# A helical minibinder on a Staphylococcus N-acetyltransferase

The surface that the binder covers on this Staphylococcus N-acetyltransferase lies near the start of the target's chain. It consists of short helices and the loops between them, mixing nonpolar side chains with polar groups and exposed backbone. The binder, 64 residues long, lays two helices across it.

Target sequence: MFLVNYESKFLPYIMSYQLTYDQIHFPKTPSVHINNAQYNSDMNCILGFNDDNNLVTFFVLQQASEYAQYFTSTKNATIFLKAFSTDARFLQNGYAKSCLLLLDDFIKTHYPHVQFIALVVNEDNVISYNLYNSVGFYNTGQTILKYGVKQQLLQKTINL

Starting binder sequence: MTLEEQLKMLKKAYRMLLKRLREMQKNDGADPKDFIVIAYQAIDVYQFIIEIEKKMKEEEDDDD

Co-folded model of the target and the binder:
């Protein structure tokens, strides 16, 4: 498995990427994030490919995120992980965890000044919470209320 | 890929998504949740088409 930045040559893979109703807050497909990233230079869309060259995971990395206010002393060394998904055809194959285990090395290579990864997870999303916890994310104890949705702020230190 | 190549691919994908929606409307066993996902994929692809077309027009206006 390997991670790459989105490039337009990968558009066919994005068009074939599948999500279920339960995987996505309507309407949020990778196409939306790719389109938005064209106008926001602090956002990068990241593609995870398996060893058979299937696109299996998608996520966004963003440095100057709207959540930067929660990292006052470390905001310039923190990158925000958003919109993490696994293609519906490849669920329950361990690709989500495998992707997250590659994240430290990817960030060391592409964002050498970043020391922390942060994300939010909905309070009731136990599956995603346990996944992030299993790869070294911990609950900061901060809760964010956004449009009536209660979210937990998690953080991970990038291993040297 | 050039903007023109991306636009061609996005339009093809949009047409295929619309074809799937029409087929699902004719199928009594189609899951309504699957229909909703395909409909919103089509909306997202359509918005991408609009932004690519806008970007192509801006590049034409900048050519001397």
């Amino acid at each position: 498995m390997f991670l790459v930045n989105y490039e337009s040559k990968f558009l066919p893979y994005i068009m074939s990427y599948q999500l279920t109703y339960d995987q996505i807050h309507f309407p949020k497909t990778p196409s939306v994030h790719i389109n938005n990233a064209q106008y926001n230079s602090d956002m990068n869309c990241i593609l995870g490919f398996n060893d058979d060259n299937n696109l299996v995971t998608f996520f966004v990395l963003q440095q100057a995120s709207e959540y930067a206010q929660y990292f006052t002393s470390t905001k310039n060394a923190t990158i925000f992980l958003k919109a993490f998904s696994t293609d519906a055809r490849f669920l329950q194959n361990g690709y989500a965890k495998s992707c997250l285990l590659l994240l430290d090395d990817f960030i060391k290579t592409h964002y050498p000044h970043v020391q922390f990864i942060a994300l939010v997870v909905n309070e009731d999303n136990v599956i995603s919470y346990n996944l992030y916890n299993s790869v070294g994310f911990y609950n900061t104890g901060q809760t964010i209320l956004k449009y009536g949705v209660k979210q937990q702020l998690l953080q991970k230190t990038i291993n040297l | 890929m050039t903007l023109e190549e991306q636009l061609k691919m996005l339009k093809k994908a949009y047409r295929m998504l619309l074809k799937r929606l029409r087929e699902m409307q004719k199928n009594d066993g189609a899951d309504p949740k699957d229909f909703i996902v395909i409909a919103y994929q089509a909306i997202d692809v359509y918005q991408f088409i609009i932004e690519i077309e806008k970007k192509m027009k801006e590049e034409e206006d900048d050519d001397d």

Nothing here is measured: the structures are computed, and the effect of each mutation is inferred from how favorable the predicted interface looks. Each candidate is made from the best design so far, called the parent, and compared with it. Mutations always refer to the binder.

## Helix 2, facing the target's Pro27 and Tyr39

The first candidate combines I43R and K55R, both in helix 2, and the modelled interaction gets much stronger. Ile43 has no lasting contact with the target, whereas Arg43 hydrogen-bonds to the backbone of the target's Pro27. Arginine's long, donor-tipped side chain is well suited to reaching a loop carbonyl. Position 55 changes less: lysine grazes the target's Gln38, and arginine grazes Gln38 and Tyr39. Nearby, the binder's Val37 and Tyr40 gain contacts with the target's Leu19 and Ile24, respectively. This comparison cannot divide the credit between the mutations, and both go into the new parent.

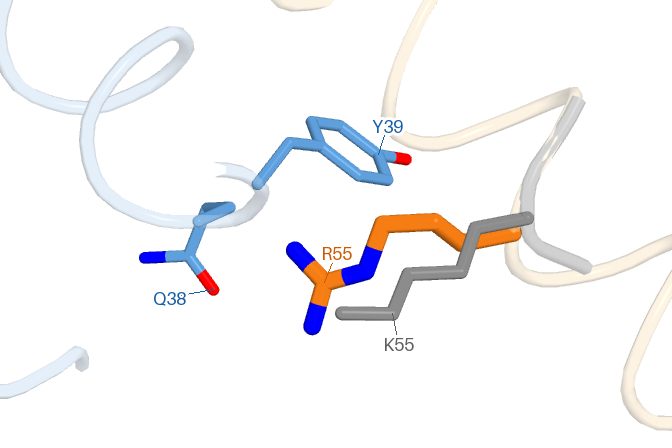
K55R beside the target's Gln38 and Tyr39, with the old side chain in gray, the new one in orange and target residues in blue. Only one of the repeated predictions is pictured each time, with dashes for its possible hydrogen bonds; a bond that most other predictions lack is treated as absent in the text.

E51S, also in helix 2, is expected to give a stronger binder. Glu51 lies against the target's Asn35 and Tyr39 and hydrogen-bonds to the tyrosine, while Ser51 hydrogen-bonds to both. A small hydroxyl may fit these neutral polar groups better than a long, charged side chain that is costly to pull out of water. The binder's Phe48 loses touch with the target's Leu11 in this model, but the net effect is favorable and Ser51 is carried forward.

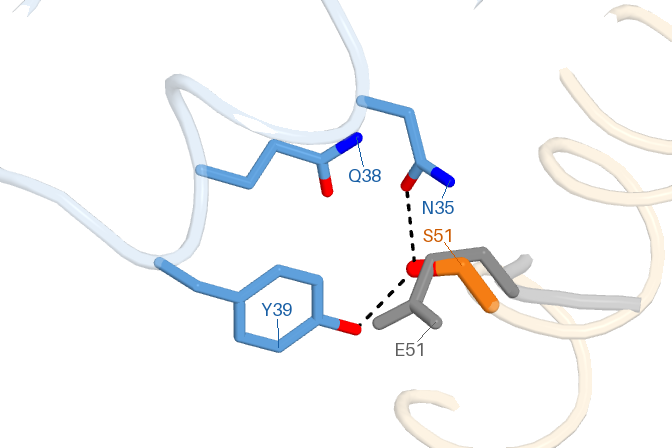
E51S with the target's Asn35, Gln38 and Tyr39.

## The rim and outlying positions

The next candidate pairs N27D with D63N, and the modelled interaction is essentially unchanged. Position 27 is in the binder's connecting loop and position 63 at the far end of helix 2. Neither engages the target before or after, which probably explains why moving a negative charge between them matters so little. The parent stays.

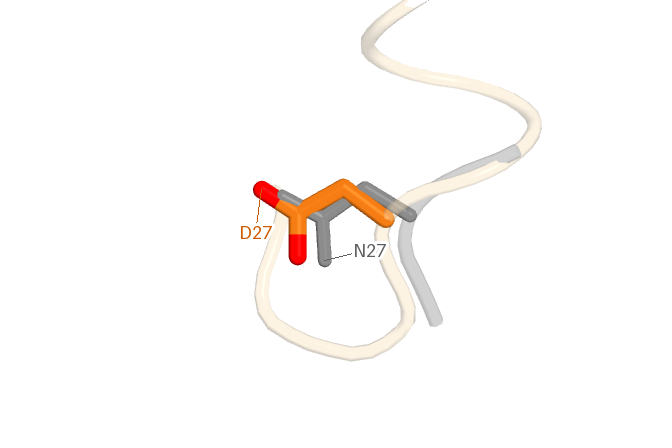
N27D, with no target residue near enough to be drawn.

K33R, near the start of helix 2, is predicted to be harmless, with no gain either. Lysine and arginine both rest against the target's Tyr21. Each offers the ring a long aliphatic stem and a positive tip, so they appear interchangeable here. Lys33 is retained.

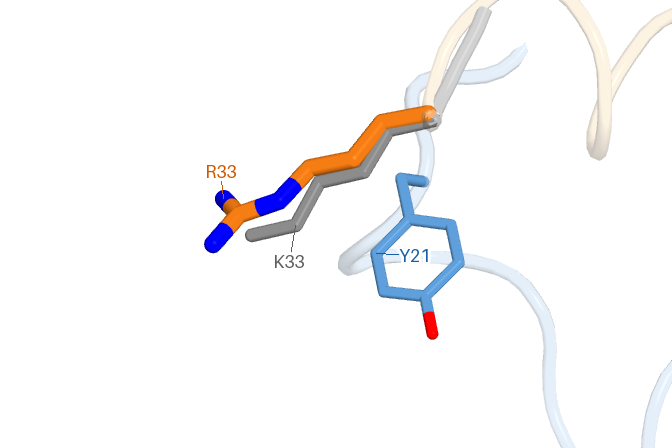
K33R next to the target's Tyr21.

With E4P, early in helix 1, the expected binding stays about level. Neither glutamate nor proline makes a persistent contact with the target. Proline disrupts the middle of a helix but is often accepted in the first turn, which may be why it is tolerated. The mutation is not adopted.

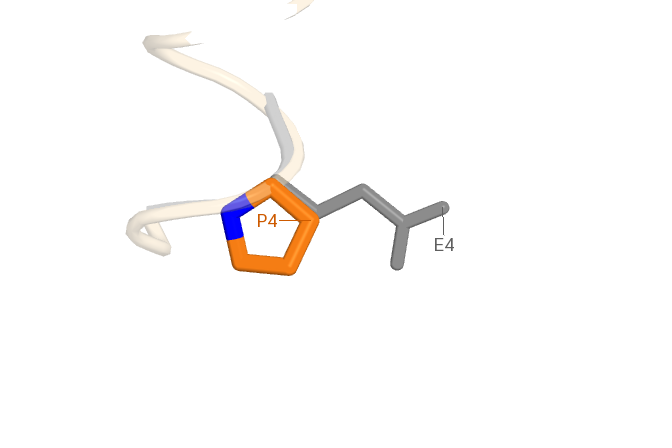
E4P, which has no target residue close enough to show.

R55Y makes little difference to the modelled interaction. In the current parent, Arg55 hydrogen-bonds to the target's Gln38; tyrosine gives that up and only brushes Tyr39. The binder's Ser51 now bonds to Tyr39 through its backbone instead of its side chain, and its Phe48 leaves the target's Ser31. In exchange, the binder's Met9 reaches the target's Met15, and the backbone of its Gln47 bonds to Asn35. These shifts may offset one another, and the bond to Gln38 seems dispensable. Arg55 remains.

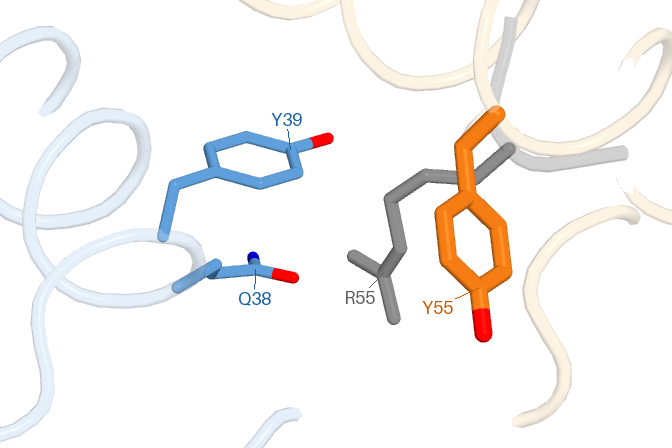
R55Y with the target's Gln38 and Tyr39.

V37A, in helix 2, is predicted to be neutral. Valine touches the target's Leu19, Tyr21 and Ile24, while the smaller alanine reaches only Tyr21. The binder's Lys33 also gains a salt bridge with the target's Asp22. Either that compensates, or the lost nonpolar contacts contribute little. The parent keeps valine.

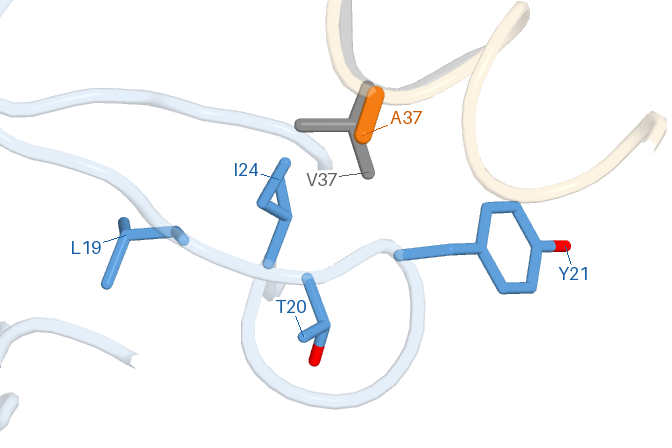
V37A among the target's Leu19, Thr20, Tyr21 and Ile24.

## The middle of the interface

R43I restores the starting residue at position 43, and the modelled interaction gets weaker. Isoleucine has no side-chain donor, so the hydrogen bond to the backbone of the target's Pro27 disappears. The binder's Tyr40 also loses Pro27, and its Val37 loses Leu19. Because this reversal stands alone, it shows that Arg43 contributes to the prediction in its own right, perhaps by holding the target loop against helix 2. Arg43 stays.

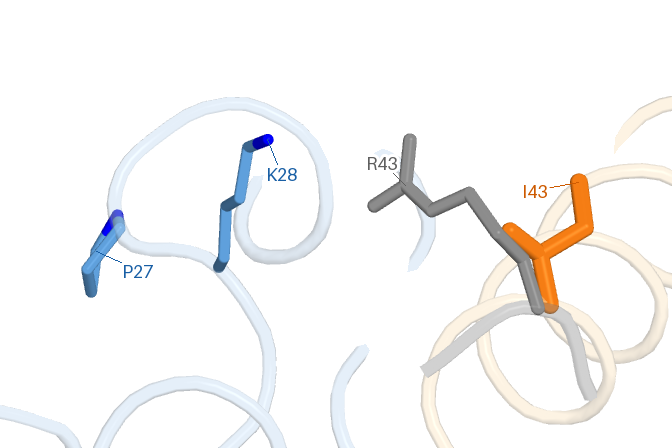
R43I beside the target's Pro27 and Lys28.

F48S, in helix 2, is expected to make a far weaker binder. The phenylalanine ring sits against the target's Ser31, Ile34 and Asn35, and serine can only skim Ser31 and Asn35. Contacts also vanish farther away, between the binder's Ala13 and the target's Met15 and between Val37 and the target's Leu19. The likely reading is that the ring fills a central space and helps seat both helices, which a small polar residue cannot do. Phe48 is kept.

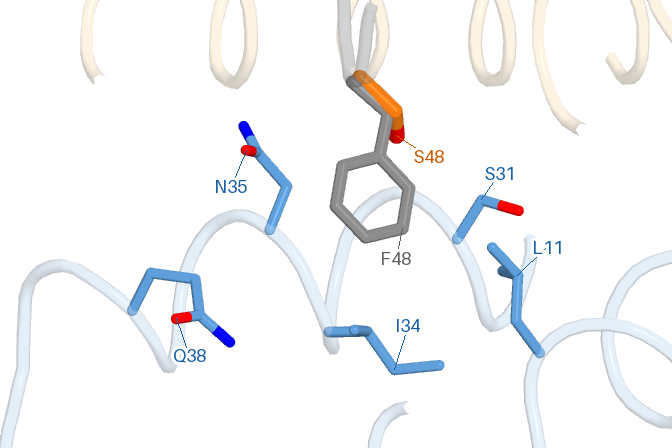
F48S with the target's Leu11, Ser31, Ile34, Asn35 and Gln38.

L10F, in helix 1, is predicted to be very harmful. Both side chains contact the target's Leu11 and Met15, so the immediate partners do not explain the drop. The losses are elsewhere: the binder's Met1, Val37 and Phe48 part from the target's Lys9, Leu19 and Ser31, respectively. The larger, rigid ring may crowd a space that fits leucine and nudge the binder out of position. The parent retains Leu10.

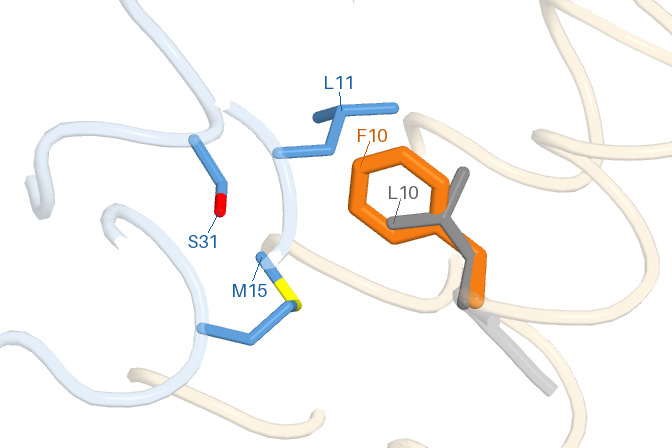
L10F with the target's Leu11, Met15 and Ser31.

With R43W, the modelled interaction weakens. Tryptophan finds no stable partner on the target, and the bond to the Pro27 backbone is lost. As with isoleucine, the binder's Tyr40 comes away from the target's Pro27 and its Val37 from Leu19. Bulk seems no substitute for a flexible donor, and the indole NH is presumably too constrained to reach the carbonyl. Arginine is again retained.

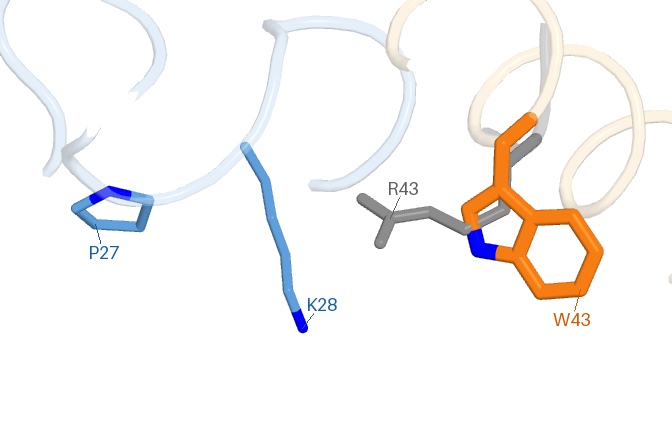
R43W near the target's Pro27 and Lys28.

## Along the face of helix 2

The candidate carrying K33I and R55T is expected to be a much weaker binder. Ile33 still leans on the target's Tyr21, though without lysine's charge. Thr55 hydrogen-bonds to the target's Tyr39 in place of Gln38, while the binder's Ser51 loses its bond to Tyr39 and its Phe48 loses Ser31. Similar losses accompany R55Y at no predicted cost, so they do not readily explain a drop this large. Both new residues are β-branched and less comfortable in a helix, which could contribute, but neither can be blamed individually. Neither is carried forward.

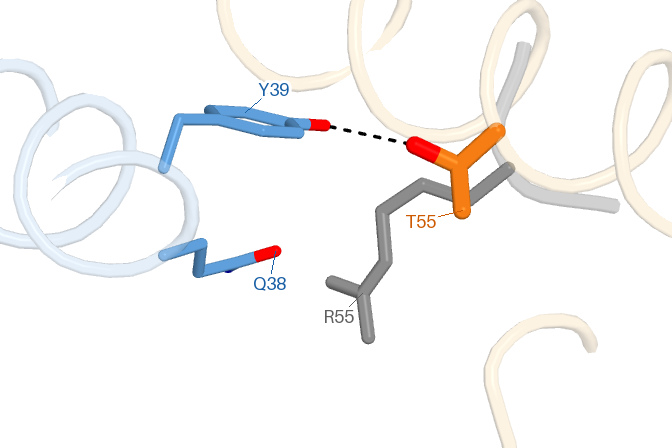
R55T with the target's Gln38 and Tyr39.

Q41K leaves the predicted binding about where it is. Gln41 hydrogen-bonds to the backbone of the target's Tyr17. Lysine preserves that bond, adds one to the backbone of Met15 and also lies against that methionine. The extra contacts bring no evident benefit, possibly because they only repay the cost of partly burying a charge. The parent keeps Gln41.

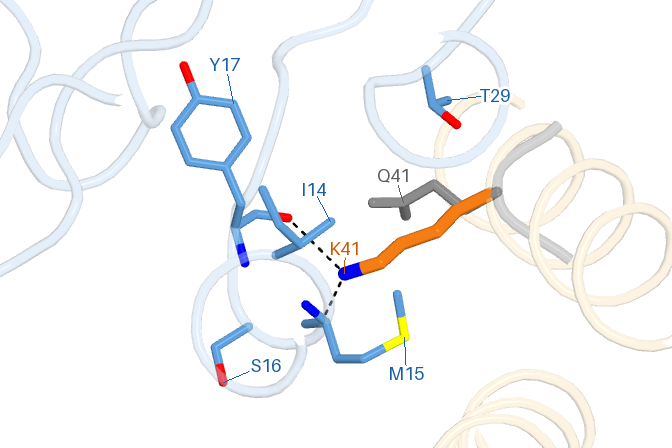
Q41K with the target's Ile14, Met15, Ser16, Tyr17 and Thr29.

Together, I52Q and R55G are predicted to be harmful. Position 52 only grazes the target's Gln38 with either residue, and Gly55 has no side chain to replace arginine's bond to it. The binder's Ser51 switches to a backbone bond with the target's Tyr39, its Val37 shifts from Leu19 to Thr20, and its Met1 loses Lys9. Glycine may loosen the helix, or glutamine may give poorer nonpolar packing than isoleucine; the pair does not tell these apart. The parent is unchanged.

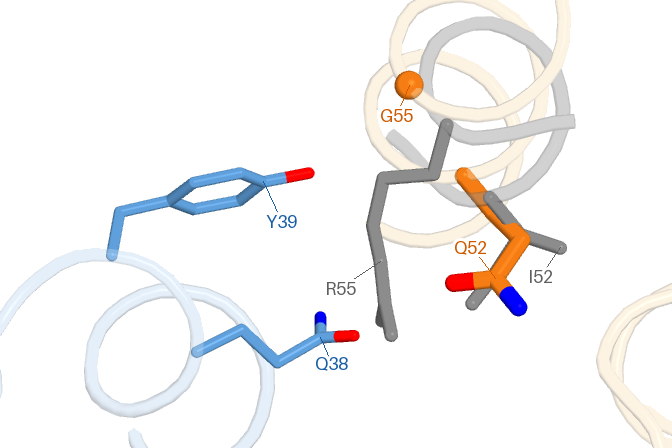
R55G and I52Q beside the target's Gln38 and Tyr39.

For Q47T, the modelled interaction holds steady. Glutamine makes only glancing contact with the target's Val32 and Asn35, and the shorter threonine only with Asn35. There appears to be little to lose at this position, and Gln47 stays.

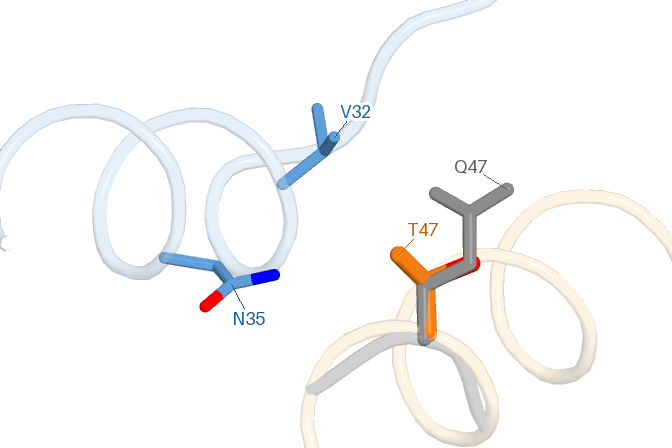
Q47T near the target's Val32 and Asn35.

Combining Y40I with R43I gives a candidate expected to bind more weakly. Ile40 keeps the tyrosine's contacts with the target's Ile24 and Pro27. Ile43 again forfeits the bond to the Pro27 backbone, and the binder's Val37 leaves the target's Leu19. R43I alone produces a comparable predicted decline, so it could account for the result. Isoleucine may therefore be acceptable at position 40, though it is not tested alone. Both mutations are dropped.

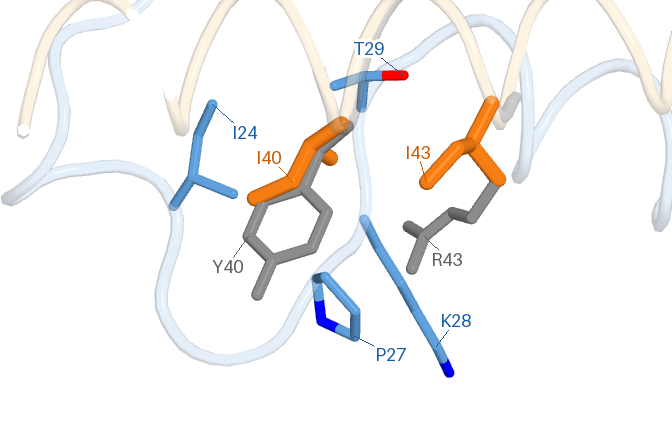
Y40I and R43I with the target's Ile24, Pro27, Lys28 and Thr29.

## Helix 1 and the Tyr21 edge

M9V, in helix 1, is predicted to be helpful. Methionine and valine both sit against the target's Leu11 and Pro12, so the contacts do not reveal why. One possibility is that compact valine covers this nonpolar patch with less flexibility to lose on binding. Val9 joins the parent.

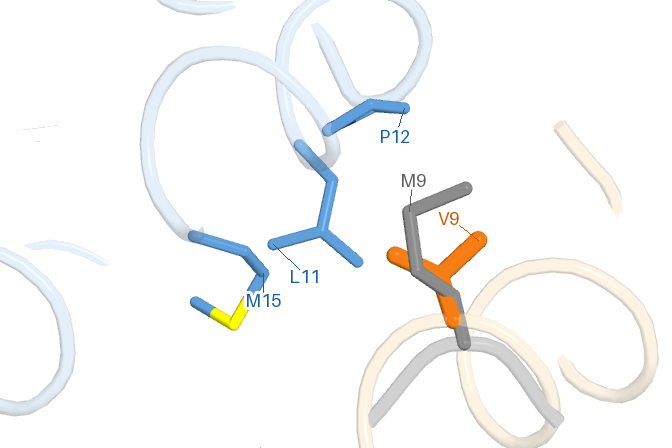
M9V with the target's Leu11, Pro12 and Met15.

K33R, now on the Val9 parent, again leaves the modelled interaction much the same. Arginine lies against the target's Tyr21 just as lysine does, supporting the inference that either long, basic residue suits this edge. Lys33 stays.

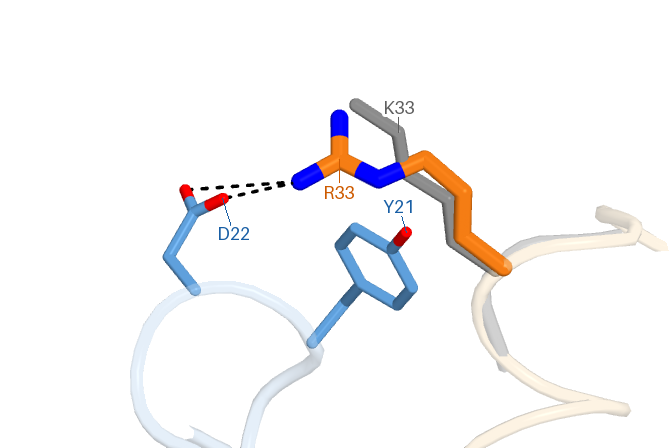
K33R with the target's Tyr21 and Asp22.

## What the target wants

The best design overall carries M9V, I43R, E51S and K55R. Its interface is confidently predicted, and it is expected to be a much stronger binder than the starting design.

Final binder sequence: MTLEEQLKVLKKAYRMLLKRLREMQKNDGADPKDFIVIAYQARDVYQFIISIEKRMKEEEDDDD

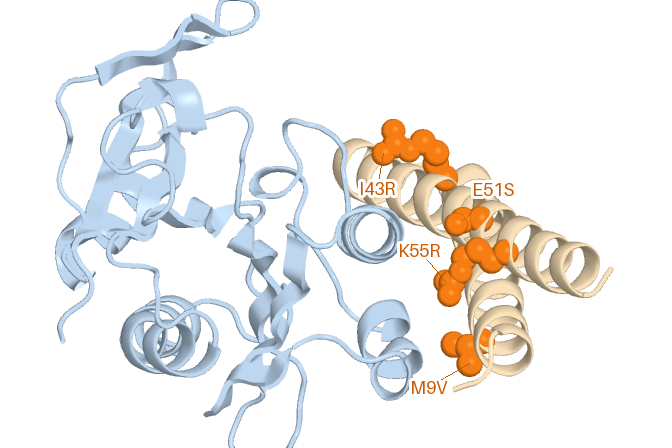
The whole final complex, with the target in pale blue, the binder in pale orange and the side chains that differ from the start as orange spheres.

The predictions favor a closely fitted nonpolar center. The binder's Phe48 supplies a large ring against the target's Leu11, Ser31, Ile34 and Asn35. On helix 1, leucine is preferred to phenylalanine at position 10, against Leu11 and Met15, and valine to methionine at position 9, against Leu11 and Pro12.

Around that center, they favor polar side chains of the appropriate length: arginine at binder position 43 to reach the backbone of the target's Pro27, and serine at 51 to bond with Asn35 and Tyr39. The binder's Asp44 hydrogen-bonds to the target's Thr29 in both the starting and final designs, but it is never mutated, so its importance is untested.

The models leave more freedom elsewhere on the binder, accepting lysine or arginine at 33, valine or alanine at 37, glutamine or lysine at 41, glutamine or threonine at 47, and arginine or tyrosine at 55. They disfavor shrinking Phe48 to serine, enlarging Leu10 to an aromatic ring, replacing Arg43 with a hydrophobic residue, and the pairs K33I with R55T and I52Q with R55G.